Substitutions in an antibody Fv designed against ribosomal protein uL16

The starting design is a 230-residue antibody Fv that sits against the C-terminal region of large ribosomal subunit protein uL16 from Ehrlichia ruminantium. All structures and changes in binding described here are computational predictions, and none is confirmed by experiment.

Target sequence: MFIPKKTKYKKDFKGRISGNAKGGYTLAFGTYGLKSLEPGRLTSKQVESARRSISRTLKRVGKVWIRVFCHTPVSKKPMDVRMGKGKGSIEMWVCKVKPGKILFEISGVSLNLAKEALQKSQAKLPVKCKFISDEL

Starting design: VH: EVQLVESGAEVKKPGSSVKVSCKASGGNFNRLPISWVRQAPGQGLEWMGRIRLRNFETRYAQKFQGRVTITADESTSTAYMELSSLRSEDTAVYYCARLASSDYPNRKSYWGQGTTVTVSS VL: QSALTQPASVSGSLGQSVTISCTGTSSDVGLLDFLSWYQQHPGKAPNLMIYDTTRPSGVSNRFSGSKSGNTASLTISGLQAEDEADYYCSSLTDDLTVVFGGGTKLTVL

The predicted pose of the binder on its target:
């Protein structure tokens, strides 16, 4: 989802996503997941890079779910004030995650392949993560 | 508060079947799998199988494959374990359990009180 | 011949520490990524003490879990009489089945 206008639809929600402590801490779709161990900000590029890493490792076998959505725009102020424009353009899209947030889920593959895929994808993310599975 | 309550003790003859029920209350029935674990007198814990309540997918230990069937009824929040072709060595306490969970911050397990099944002639 | 091997018994004196080991003996349990520890008193259902290396809320901080290679350890410090029980490790296999170790009887002297 992109933001067609900055005013009505997003003004009241800016910075509020950080408090969703009740949602996204349990597996909802897959049998394996990657859970954040620390708070952080993920960019949409980081999330997509991690997703591509997972897909490559799985060789398109199984199914992958993304549990984070980077809908918070971040602007960059101009260094040069000659232009006179008061706002920066949107540079990137981010989401904030708390410890325990599930970032990705997968199913339809063995535990060892899922572990490999999800642990390799961690290298694309700015937070330490833990591999999880459906429990004993 | 999550609770698992099992059906009462049973005495069975060899060659017959037993079906133990496990009623869940005080929580989200669909969130966590339900496992069945048995313990013969003086022996250790033995995992028999599990049902995932999100999609009713089952998984069984190889030892019990072909003899055990695990089912669930969402409308009554009840899981069932049926063991067929009973032998004297199937005499045990049968637990239903929600084992360790990485999904919830408290990381608890929940166990039924156990159902004693005695197989004798 | 469980895929998880535990000593049959361990003992320790009040106030001391003991360690119970659990060793993976097959590739099915790998490096024990989801190994848990359960305490069972006679006549009662087991109770979770450690999930992976994390202590659940409500479990005394005298209990800690660790692992190195294919061996996990449960350490109980400041032993108390009520710690006398059977202890089981458990792990997920590659096929998402569960295996329990044979159990360890802890005697508090």
């Amino acid at each position: 989802m992109f933001i067609p206008k900055k005013t009505k639809y997003k003004k009241d929600f800016k910075g509020r996503i950080s408090g969703n402590a009740k949602g996204g801490y349990t597996l909802a779709f897959g049998t394996y997941g990657l859970k954040s161990l620390e708070p952080g900000r993920l960019t949409s590029k980081q999330v997509e890079s991690a997703r591509r890493s997972i897909s490559r490792t799985l060789k398109r076998v199984g199914k992958v779910w993304i549990r984070v959505f980077c809908h918070t725009p971040v602007s960059k102020k101009p260094m040069d004030v000659r232009m006179g424009k008061g706002k920066g353009s949107i540079e990137m899209w981010v989401c904030k995650v708390k410890p325990g947030k599930i970032l990705f889920e997968i199913s339809g593959v063995s535990l060892n392949l899922a572990k490999e895929a999800l642990q390799k994808s961690q290298a694309k993310l700015p937070v330490k993560c833990k591999f999880i599975s459906d429990e004993l | 508060e999550v609770q698992l309550v099992e059906s009462g003790a049973e005495v069975k003859k060899p060659g017959s079947s037993v079906k133990v029920s496990c009623k869940a209350s005080g929580g989200n029935f669909n969130r966590l799998p339900i496992s069945w674990v048995r313990q013969a007198p003086g022996q250790g814990l033995e995992w028999m199988g599990r049902i995932r309540l999100r999609n009713f997918e089952t998984r069984y230990a190889q030892k019990f494959q072909g003899r055990v069937t695990i089912t669930a009824d969402e409308s009554t929040s009840t899981a069932y374990m049926e063991l067929s072709s009973l032998r004297s060595e199937d005499t045990a306490v049968y637990y239903c359990a929600r084992l360790a969970s990485s999904d919830y911050p408290n990381r608890k397990s929940y166990w039924g009180q156990g159902t004693t099944v005695t197989v004798s002639s | 011949q469980s895929a998880l091997t535990q000593p049959a018994s361990v003992s320790g004196s009040l106030g001391q520490s003991v360690t119970i080991s659990c060793t993976g003996t097959s590739s099915d349990v790998g490096l024990l990524d989801f190994l848990s520890w359960y305490q069972q008193h006679p006549g009662k259902a087991p109770n979770l003490m450690i999930y992976d290396t994390t202590r659940p809320s409500g479990v005394s901080n005298r209990f800690s879990g660790s692992k190195s290679g294919n061996t996990a350890s449960l350490t109980i410090s400041g032993l108390q009489a009520e710690d006398e029980a059977d202890y089981y490790c458990s792990s997920l296999t590659d096929d998402l089945t569960v295996v329990f170790g044979g159990g360890t009887k802890l005697t508090v002297l």

Numbering is sequential along each chain and follows no antibody scheme. Binder residues carry the prefix VH or VL, and unprefixed residues belong to the target.

At the outset, VH R52 and VH R54 form salt bridges with D134, and VH R54 also hydrogen bonds to the backbone of A28 and G30. In CDR-H3, VH L99 rests on the terminal L136, VH S102 on I132 and VH D103 on T26. VL F34 covers L111 and F131 through S133, while VL D33 and VL D52 pair with K115 and K130, respectively. In CDR-L3, VL L92 meets L136, VL D94 hydrogen bonds to L111 and N112, and VL L96 lies against Y32. Each step modifies the current lead, the best design so far, and is compared with it.

1. VH L99->F is predicted to make the Fv a tighter binder than the starting design. Both side chains contact L136, but with phenylalanine VH R50 and VH R52 gain salt bridges to E135, and VH S101 bonds to the S133 backbone. The benefit may lie in how the neighbouring residues settle around the target's acidic tail. This variant becomes the current lead.

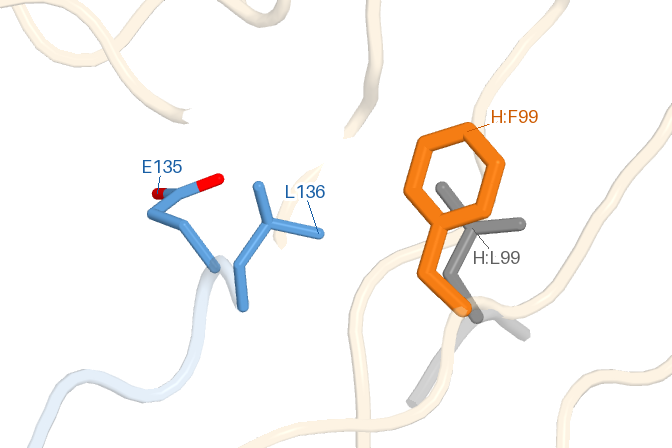
VH L99->F beside E135 and L136, with the old side chain in gray, the new one in orange and target residues in blue. The close-ups each come from a single predicted structure, whose polar contacts are dashed; a bond that most other predictions lack is treated as absent in the text.

2. When it comes to VH S102->F, VL Y51->W and VL L96->R, predicted binding stays about where it was. VH F102 gives up the serine's hydrogen bonds to S133 and L136 and only grazes Y25 and T26. The framework residue VL W51 leaves L136 for K130, and VL R96 stays against Y32. The Fv shifts, and new contacts such as VH P33 with D134 may offset the losses. The lead is unchanged.

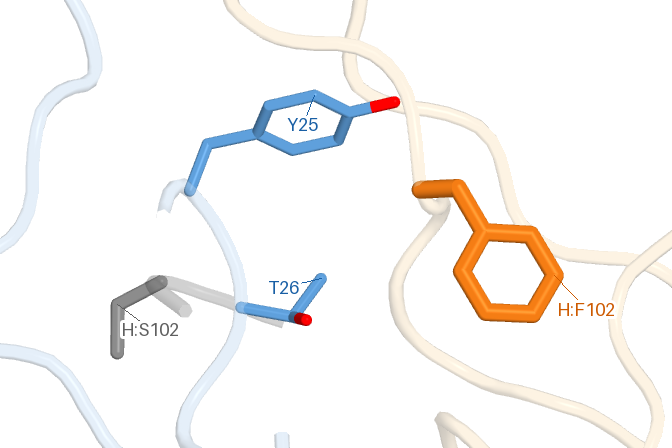
VH S102->F near Y25 and T26, with the previous binder superposed on the new pose.

3. Applied to the current lead, VL L96->N is predicted to be strongly beneficial for binding. Leucine merely leans on Y32, whereas asparagine hydrogen bonds to it, suggesting that a short amide suits this polar aromatic partner. Elsewhere, VH P33 meets D134, and VH S101 trades two hydrogen bonds for packing against D134. The substitution is carried forward.

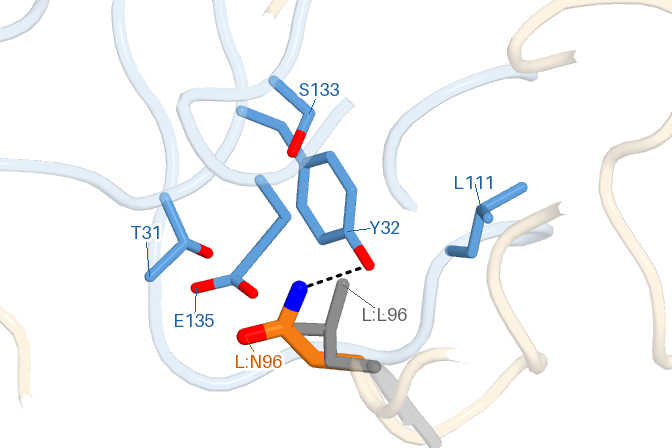
VL L96->N among T31, Y32, L111, S133 and E135.

4. Introducing VH F99->G leaves the computed affinity essentially unchanged. Without the ring, this position has little contact with L136, and VH R50 loses its salt bridge to E135. The Fv repositions, however, and VH S35 contacts L136 and bonds to its backbone, which may compensate. The lead keeps phenylalanine.

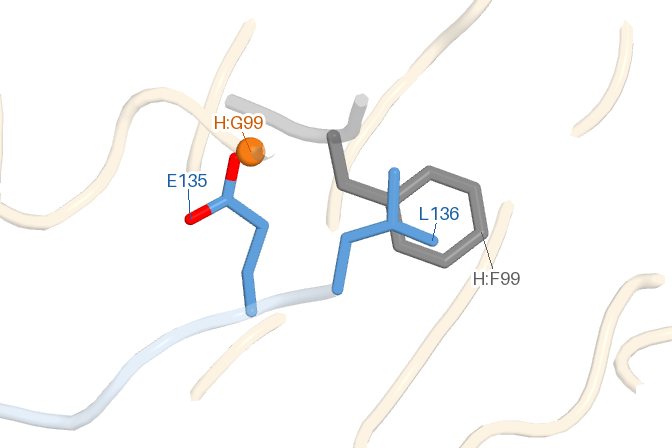
VH F99->G beside E135 and L136.

5. What VH S102->T, VL S27->N and VL D94->Y do to predicted binding is reduce it sharply. VH T102 retains a hydroxyl but loses the contacts with I132, S133 and L136, perhaps because its branched side chain fits poorly. VL N27 loses a marginal contact with N112, and VL Y94 still bonds to L111 and N112, though without the aspartate's side-chain bonds to their backbone. The loss cannot be assigned to one substitution, and none is kept.

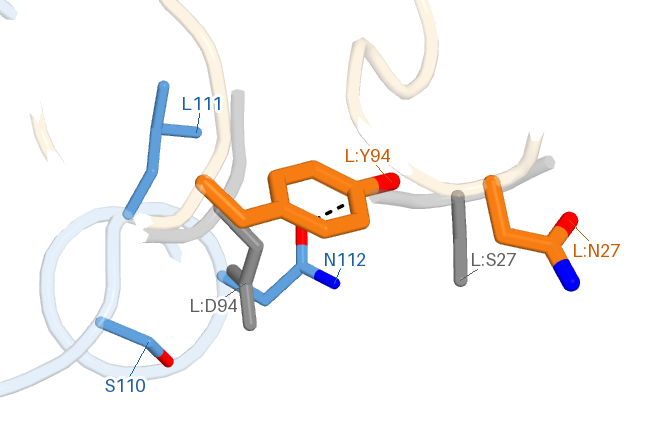
VL D94->Y and VL S27->N with S110, L111 and N112.

6. VH P33->V, VL G30->Y and VL L32->D are expected to make the Fv a tighter binder than the current lead. In CDR-L1, where glycine hardly reaches L111, VL Y30 lies across L111 and N112 and hydrogen bonds to N112, while VL D94 releases that side chain. VH V33 preserves the contact with D134, and VL D32, like the leucine before it, has no stable partner. Tyrosine is a plausible contributor, but its effect is not isolated. All three enter the lead.

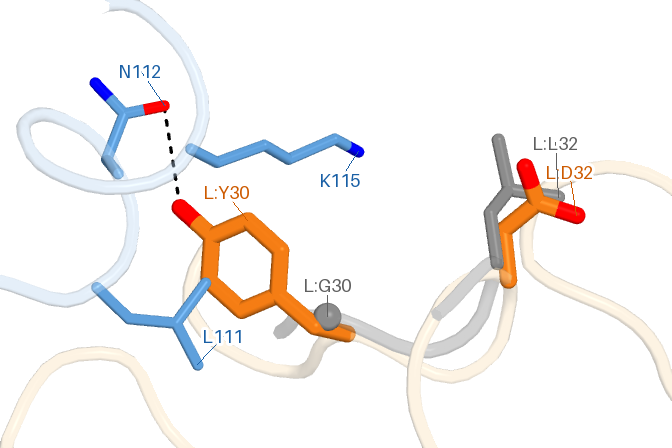
VL G30->Y and VL L32->D with L111, N112 and K115.

7. With VH D103->Y, modelled binding gets much worse. The aspartate spans two parts of the target, touching T26 and L27 while its backbone bonds to K35 and S133. Tyrosine makes additional bonds to the Y25 and T26 backbone and reaches target I102 and I132, but gives up K35, S133 and D134. VH V33 and VH R52 also stop packing against D134, suggesting that the bulky ring disturbs the fit around the tail. The aspartate stays.

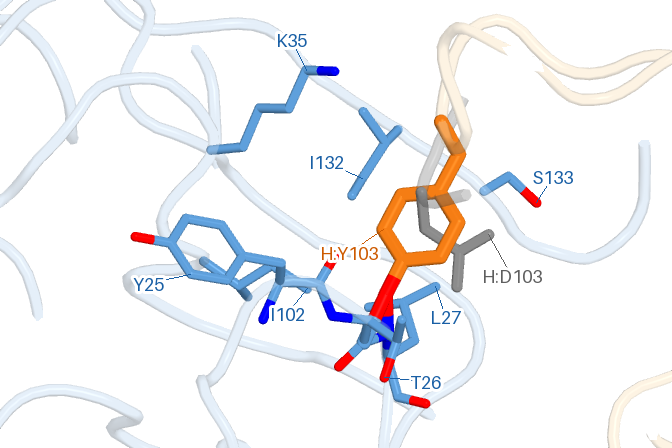
VH D103->Y among Y25, T26, L27, K35, I132 and S133.

8. Applied together, VH F99->L, VL Y30->D and VL N96->T are predicted to be detrimental to binding. VH L99 still contacts L136, and VL T96 still bonds to Y32. VL D30 exchanges the N112 contacts for a salt bridge with K115. Reversing the first step may contribute, as may removing the tyrosine, and the new charge pair does not rescue the combination. The lead stands.

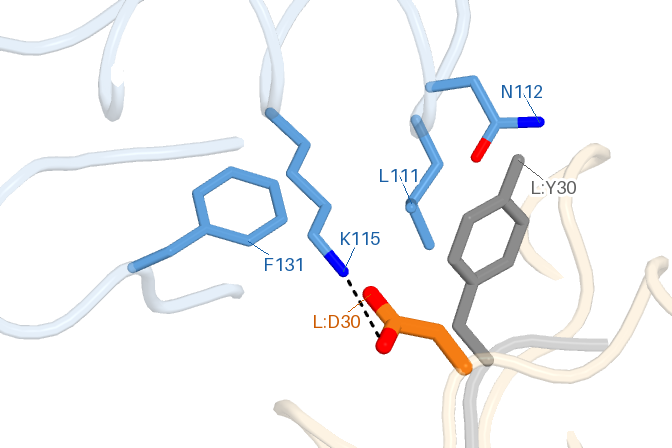
VL Y30->D near L111, N112, K115 and F131.

9. Introducing VH D103->N leaves the predicted affinity about the same. Asparagine keeps the contacts with T26, L27 and D134, although the backbone bonds to K35 and S133 disappear. Taken with step 7, this suggests that compact size matters more here than the negative charge or those two bonds. The substitution is not adopted.

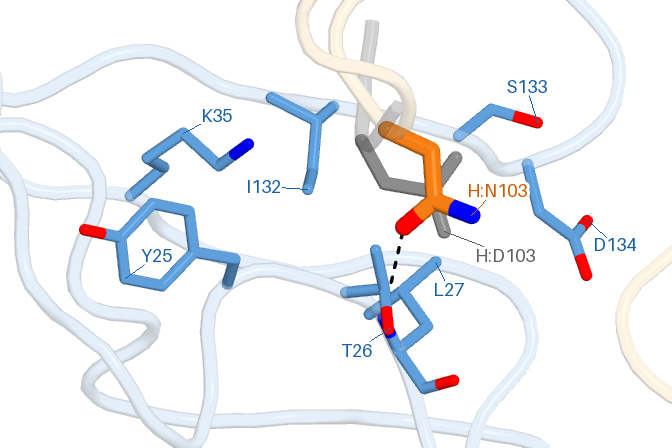
VH D103->N among T26, L27, K35, S133 and D134.

10. The effect of VH D103->Y, VL Y30->G and VL N96->Q on computed binding is to reduce it. VH Y103 again lacks the bonds to K35 and S133, and VL G30 loses N112 and most of its contact with L111. The longer amide of VL Q96 rests on Y32 but bonds to the V109 backbone instead. Any of these changes could contribute, and all are set aside.

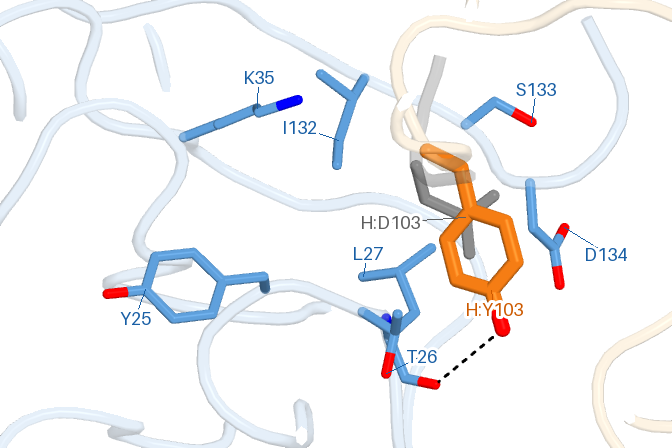
VH D103->Y with T26, L27, K35, S133 and D134.

11. VH S102->I, VL Y30->Q and VL L92->W are predicted to make the Fv a far looser binder. In the lead, VH S102 bonds to S133 and L136, VL Y30 covers L111 and N112, and VL L92 sits among L111, E135 and L136. The variant cannot be placed reliably on the target, so crowding of the tail by isoleucine or tryptophan is only a conjecture. The lead is retained.

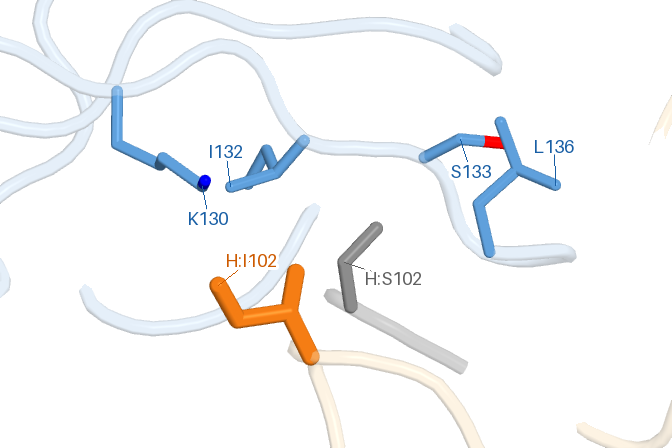
VH S102->I with K130, I132, S133 and L136, the previous binder overlaid on the new pose.

12. In the case of VH R31->N, predicted binding stays where it was. This CDR-H1 arginine only brushes L27 and A28, and asparagine makes no persistent contact, consistent with a peripheral position. The lead keeps arginine.

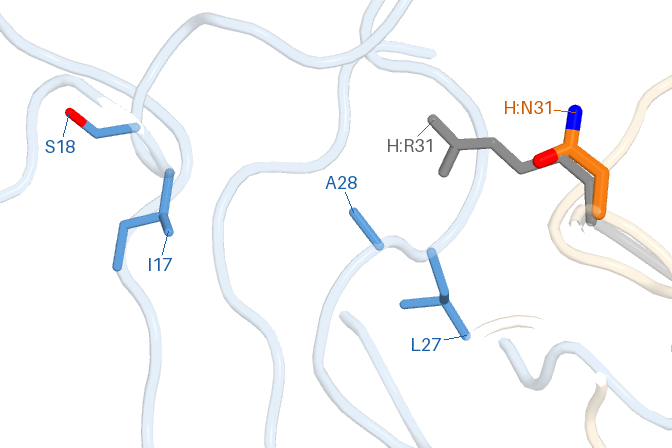
VH R31->N with I17, S18, L27 and A28.

13. Applied to the current lead, VH R31->M, VH R54->Q and VH F99->N are predicted to be neutral for binding. VH Q54 loses the D134 salt bridge and the bonds to the backbone of A28 through G30, bonding instead to K10 and T26. VH M31 meets K22 and T26, and VH N99 keeps L136 while adding a bond to the E135 backbone. The Fv moves and VH R50 switches from E135 to D134, possibly standing in for VH R54. None is carried forward.

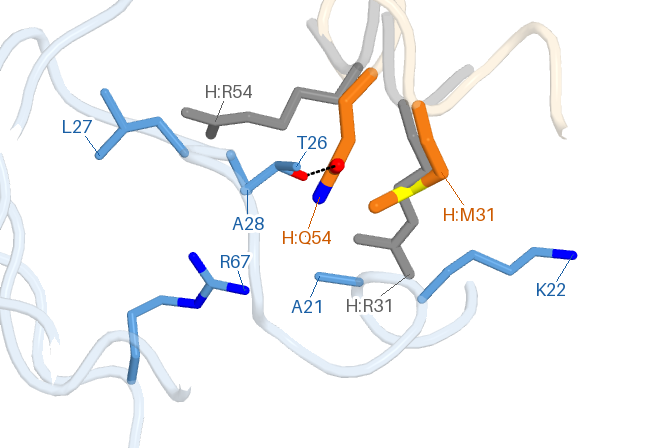
VH R54->Q and VH R31->M near A21, K22, T26 and A28, with the previous binder superposed on the new pose.

14. Introducing VH P105->I has no appreciable effect on the modelled affinity. Both nonpolar side chains lie against Y25, so the proline ring appears dispensable at this CDR-H3 position. VH D103 loses its backbone bonds to K35 and S133, while VL Y30 gains contact with K115. The lead is unchanged.

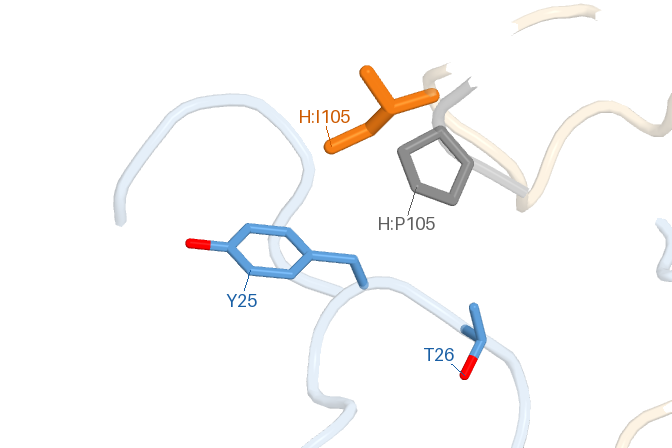
VH P105->I beside Y25 and T26.

15. What VL N96->L does to predicted binding is weaken it greatly. Leucine cannot make the side-chain hydrogen bond to Y32 and settles against L111 and E135, while VH packing contacts with A28, T31 and D134 are lost. This reversal of step 3 supports the preference for asparagine in a second background, and asparagine stays.

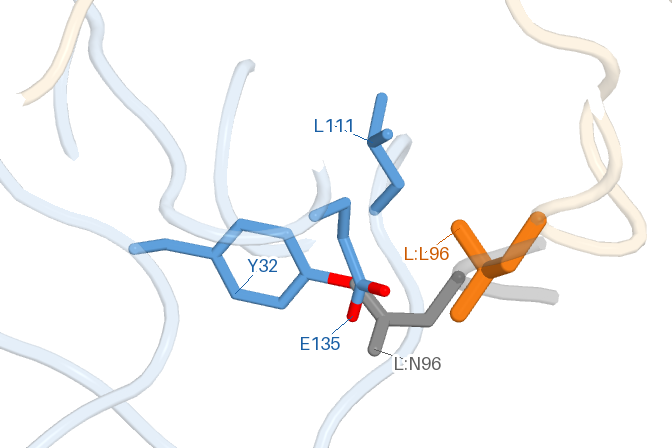
VL N96->L among Y32, L111 and E135.

16. VH S102->A, VL D94->N and VL N96->L are expected to make the Fv a much looser binder. VH A102 keeps K35 and I132 but loses the bonds to S133 and L136. VL N94 bonds to the N112 side chain in place of the L111 and N112 backbone, and VL L96 again leaves Y32. Since that leucine alone causes a large predicted loss, the cost of the other two is unclear. None is kept.

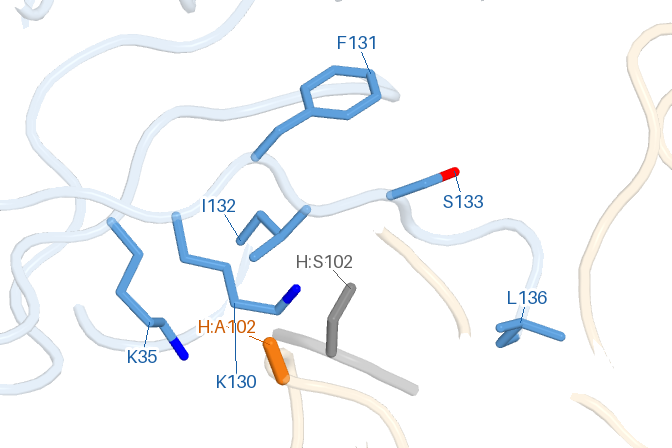
VH S102->A among K35, I132, S133 and L136.

17. When it comes to VH S101->Y, VL F34->Y and VL S91->V, computed binding gets far worse. In the lead, VH S101 lies along D134 through L136, VL F34 contacts L111, F131 through S133 and L136, and VL S91 just reaches L136. All three substitutions add bulk near the terminus and might obstruct it, but the variant's pose is too uncertain for contacts to explain the result. The lead stands.

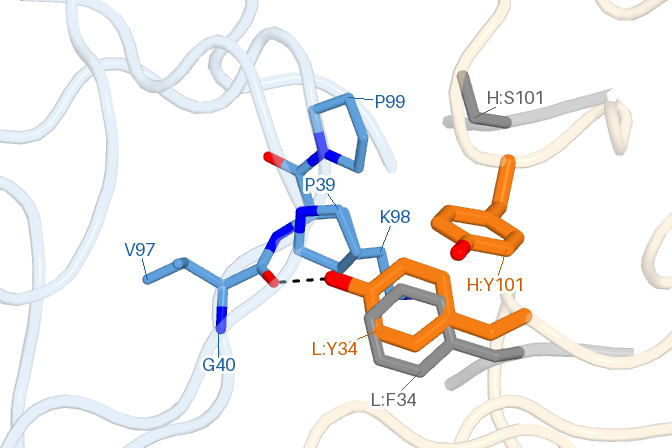
VL F34->Y and VH S101->Y with target P39, G40, V97, K98 and P99, the previous binder overlaid on the new pose.

18. Applied alone, VH S102->N is predicted to be neutral for binding. Asparagine keeps K35 and I132, loses the bonds to S133 and L136, and adds contact with K130. The serine's hydrogen bonds thus seem replaceable, which cautions against blaming their loss for steps 5 and 16. The lead keeps serine.

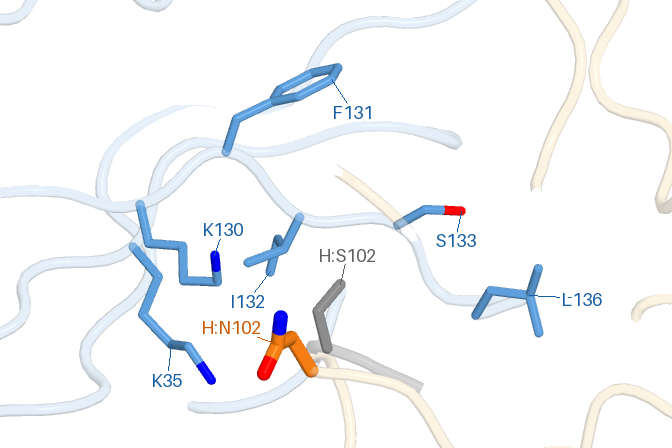
VH S102->N among K35, K130, I132, S133 and L136.

19. Introducing VL D94->Q leaves the expected affinity unchanged. Glutamine retains the main-chain hydrogen bond with L111 and rests on S110, but lacks the aspartate's side-chain bonds to the L111 and N112 backbone. The carboxylate appears unnecessary, though the substitution is not adopted.

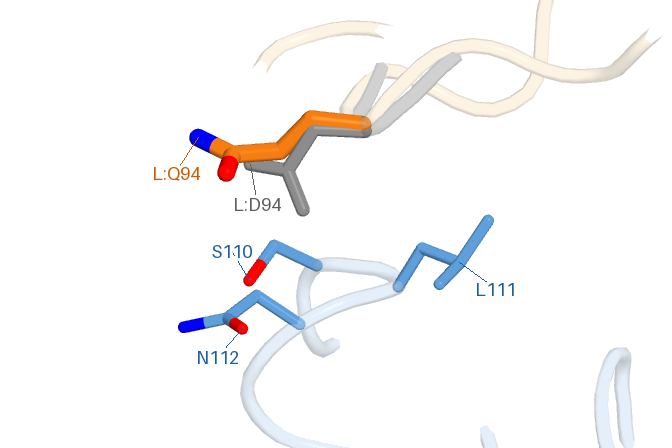
VL D94->Q beside S110, L111 and N112.

The best design overall is the lead from step 6, carrying VH P33->V, VH L99->F, VL G30->Y, VL L32->D and VL L96->N. It is predicted to bind far better than the starting design, and its interface is modelled with confidence.

Final design: VH: EVQLVESGAEVKKPGSSVKVSCKASGGNFNRLVISWVRQAPGQGLEWMGRIRLRNFETRYAQKFQGRVTITADESTSTAYMELSSLRSEDTAVYYCARFASSDYPNRKSYWGQGTTVTVSS VL: QSALTQPASVSGSLGQSVTISCTGTSSDVYLDDFLSWYQQHPGKAPNLMIYDTTRPSGVSNRFSGSKSGNTASLTISGLQAEDEADYYCSSLTDDNTVVFGGGTKLTVL

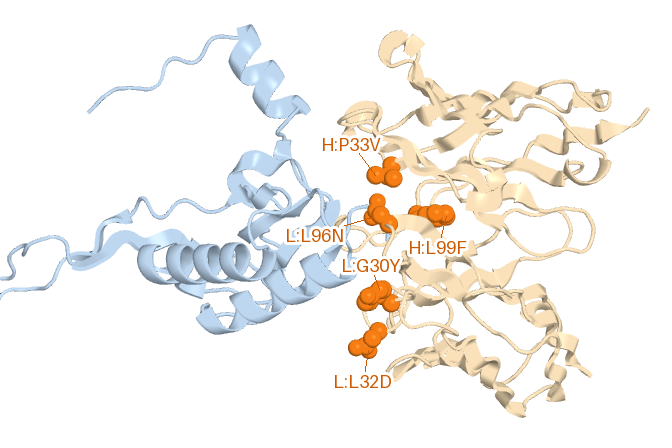
The final complex, with the target in pale blue, the binder in pale orange and side chains that differ from the start as orange spheres.

The predictions favor a binder that surrounds the target's tail from I132 to L136 and also engages Y32, the loop from Y25 to G30 and the helix from L111 to K115. In the final model, VH R50, VH R52 and VH R54 supply positive charge for D134 and E135, and VL D33 pairs with K115. Aromatic and aliphatic side chains at VH F99, VL F34, VL Y51, VL L92 and VL V98 enclose L136.

The clearest preferences are a short amide at VL 96 that hydrogen bonds to Y32, and a compact polar residue, aspartate or asparagine, at VH 103 against T26 and L27. Phenylalanine is favored over leucine at VH 99, although glycine does about as well in a shifted pose. Tyrosine at VL 30, covering L111 and N112, is supported only in combination with other substitutions. Serine or asparagine serves at VH 102, and VH 31, VH 105 and VL 94 each tolerate the one replacement tested alone. The predictions argue most directly against leucine at VL 96 and tyrosine at VH 103, and more tentatively against adding bulk around L136 at VH 101, VL 34, VL 91 and VL 92.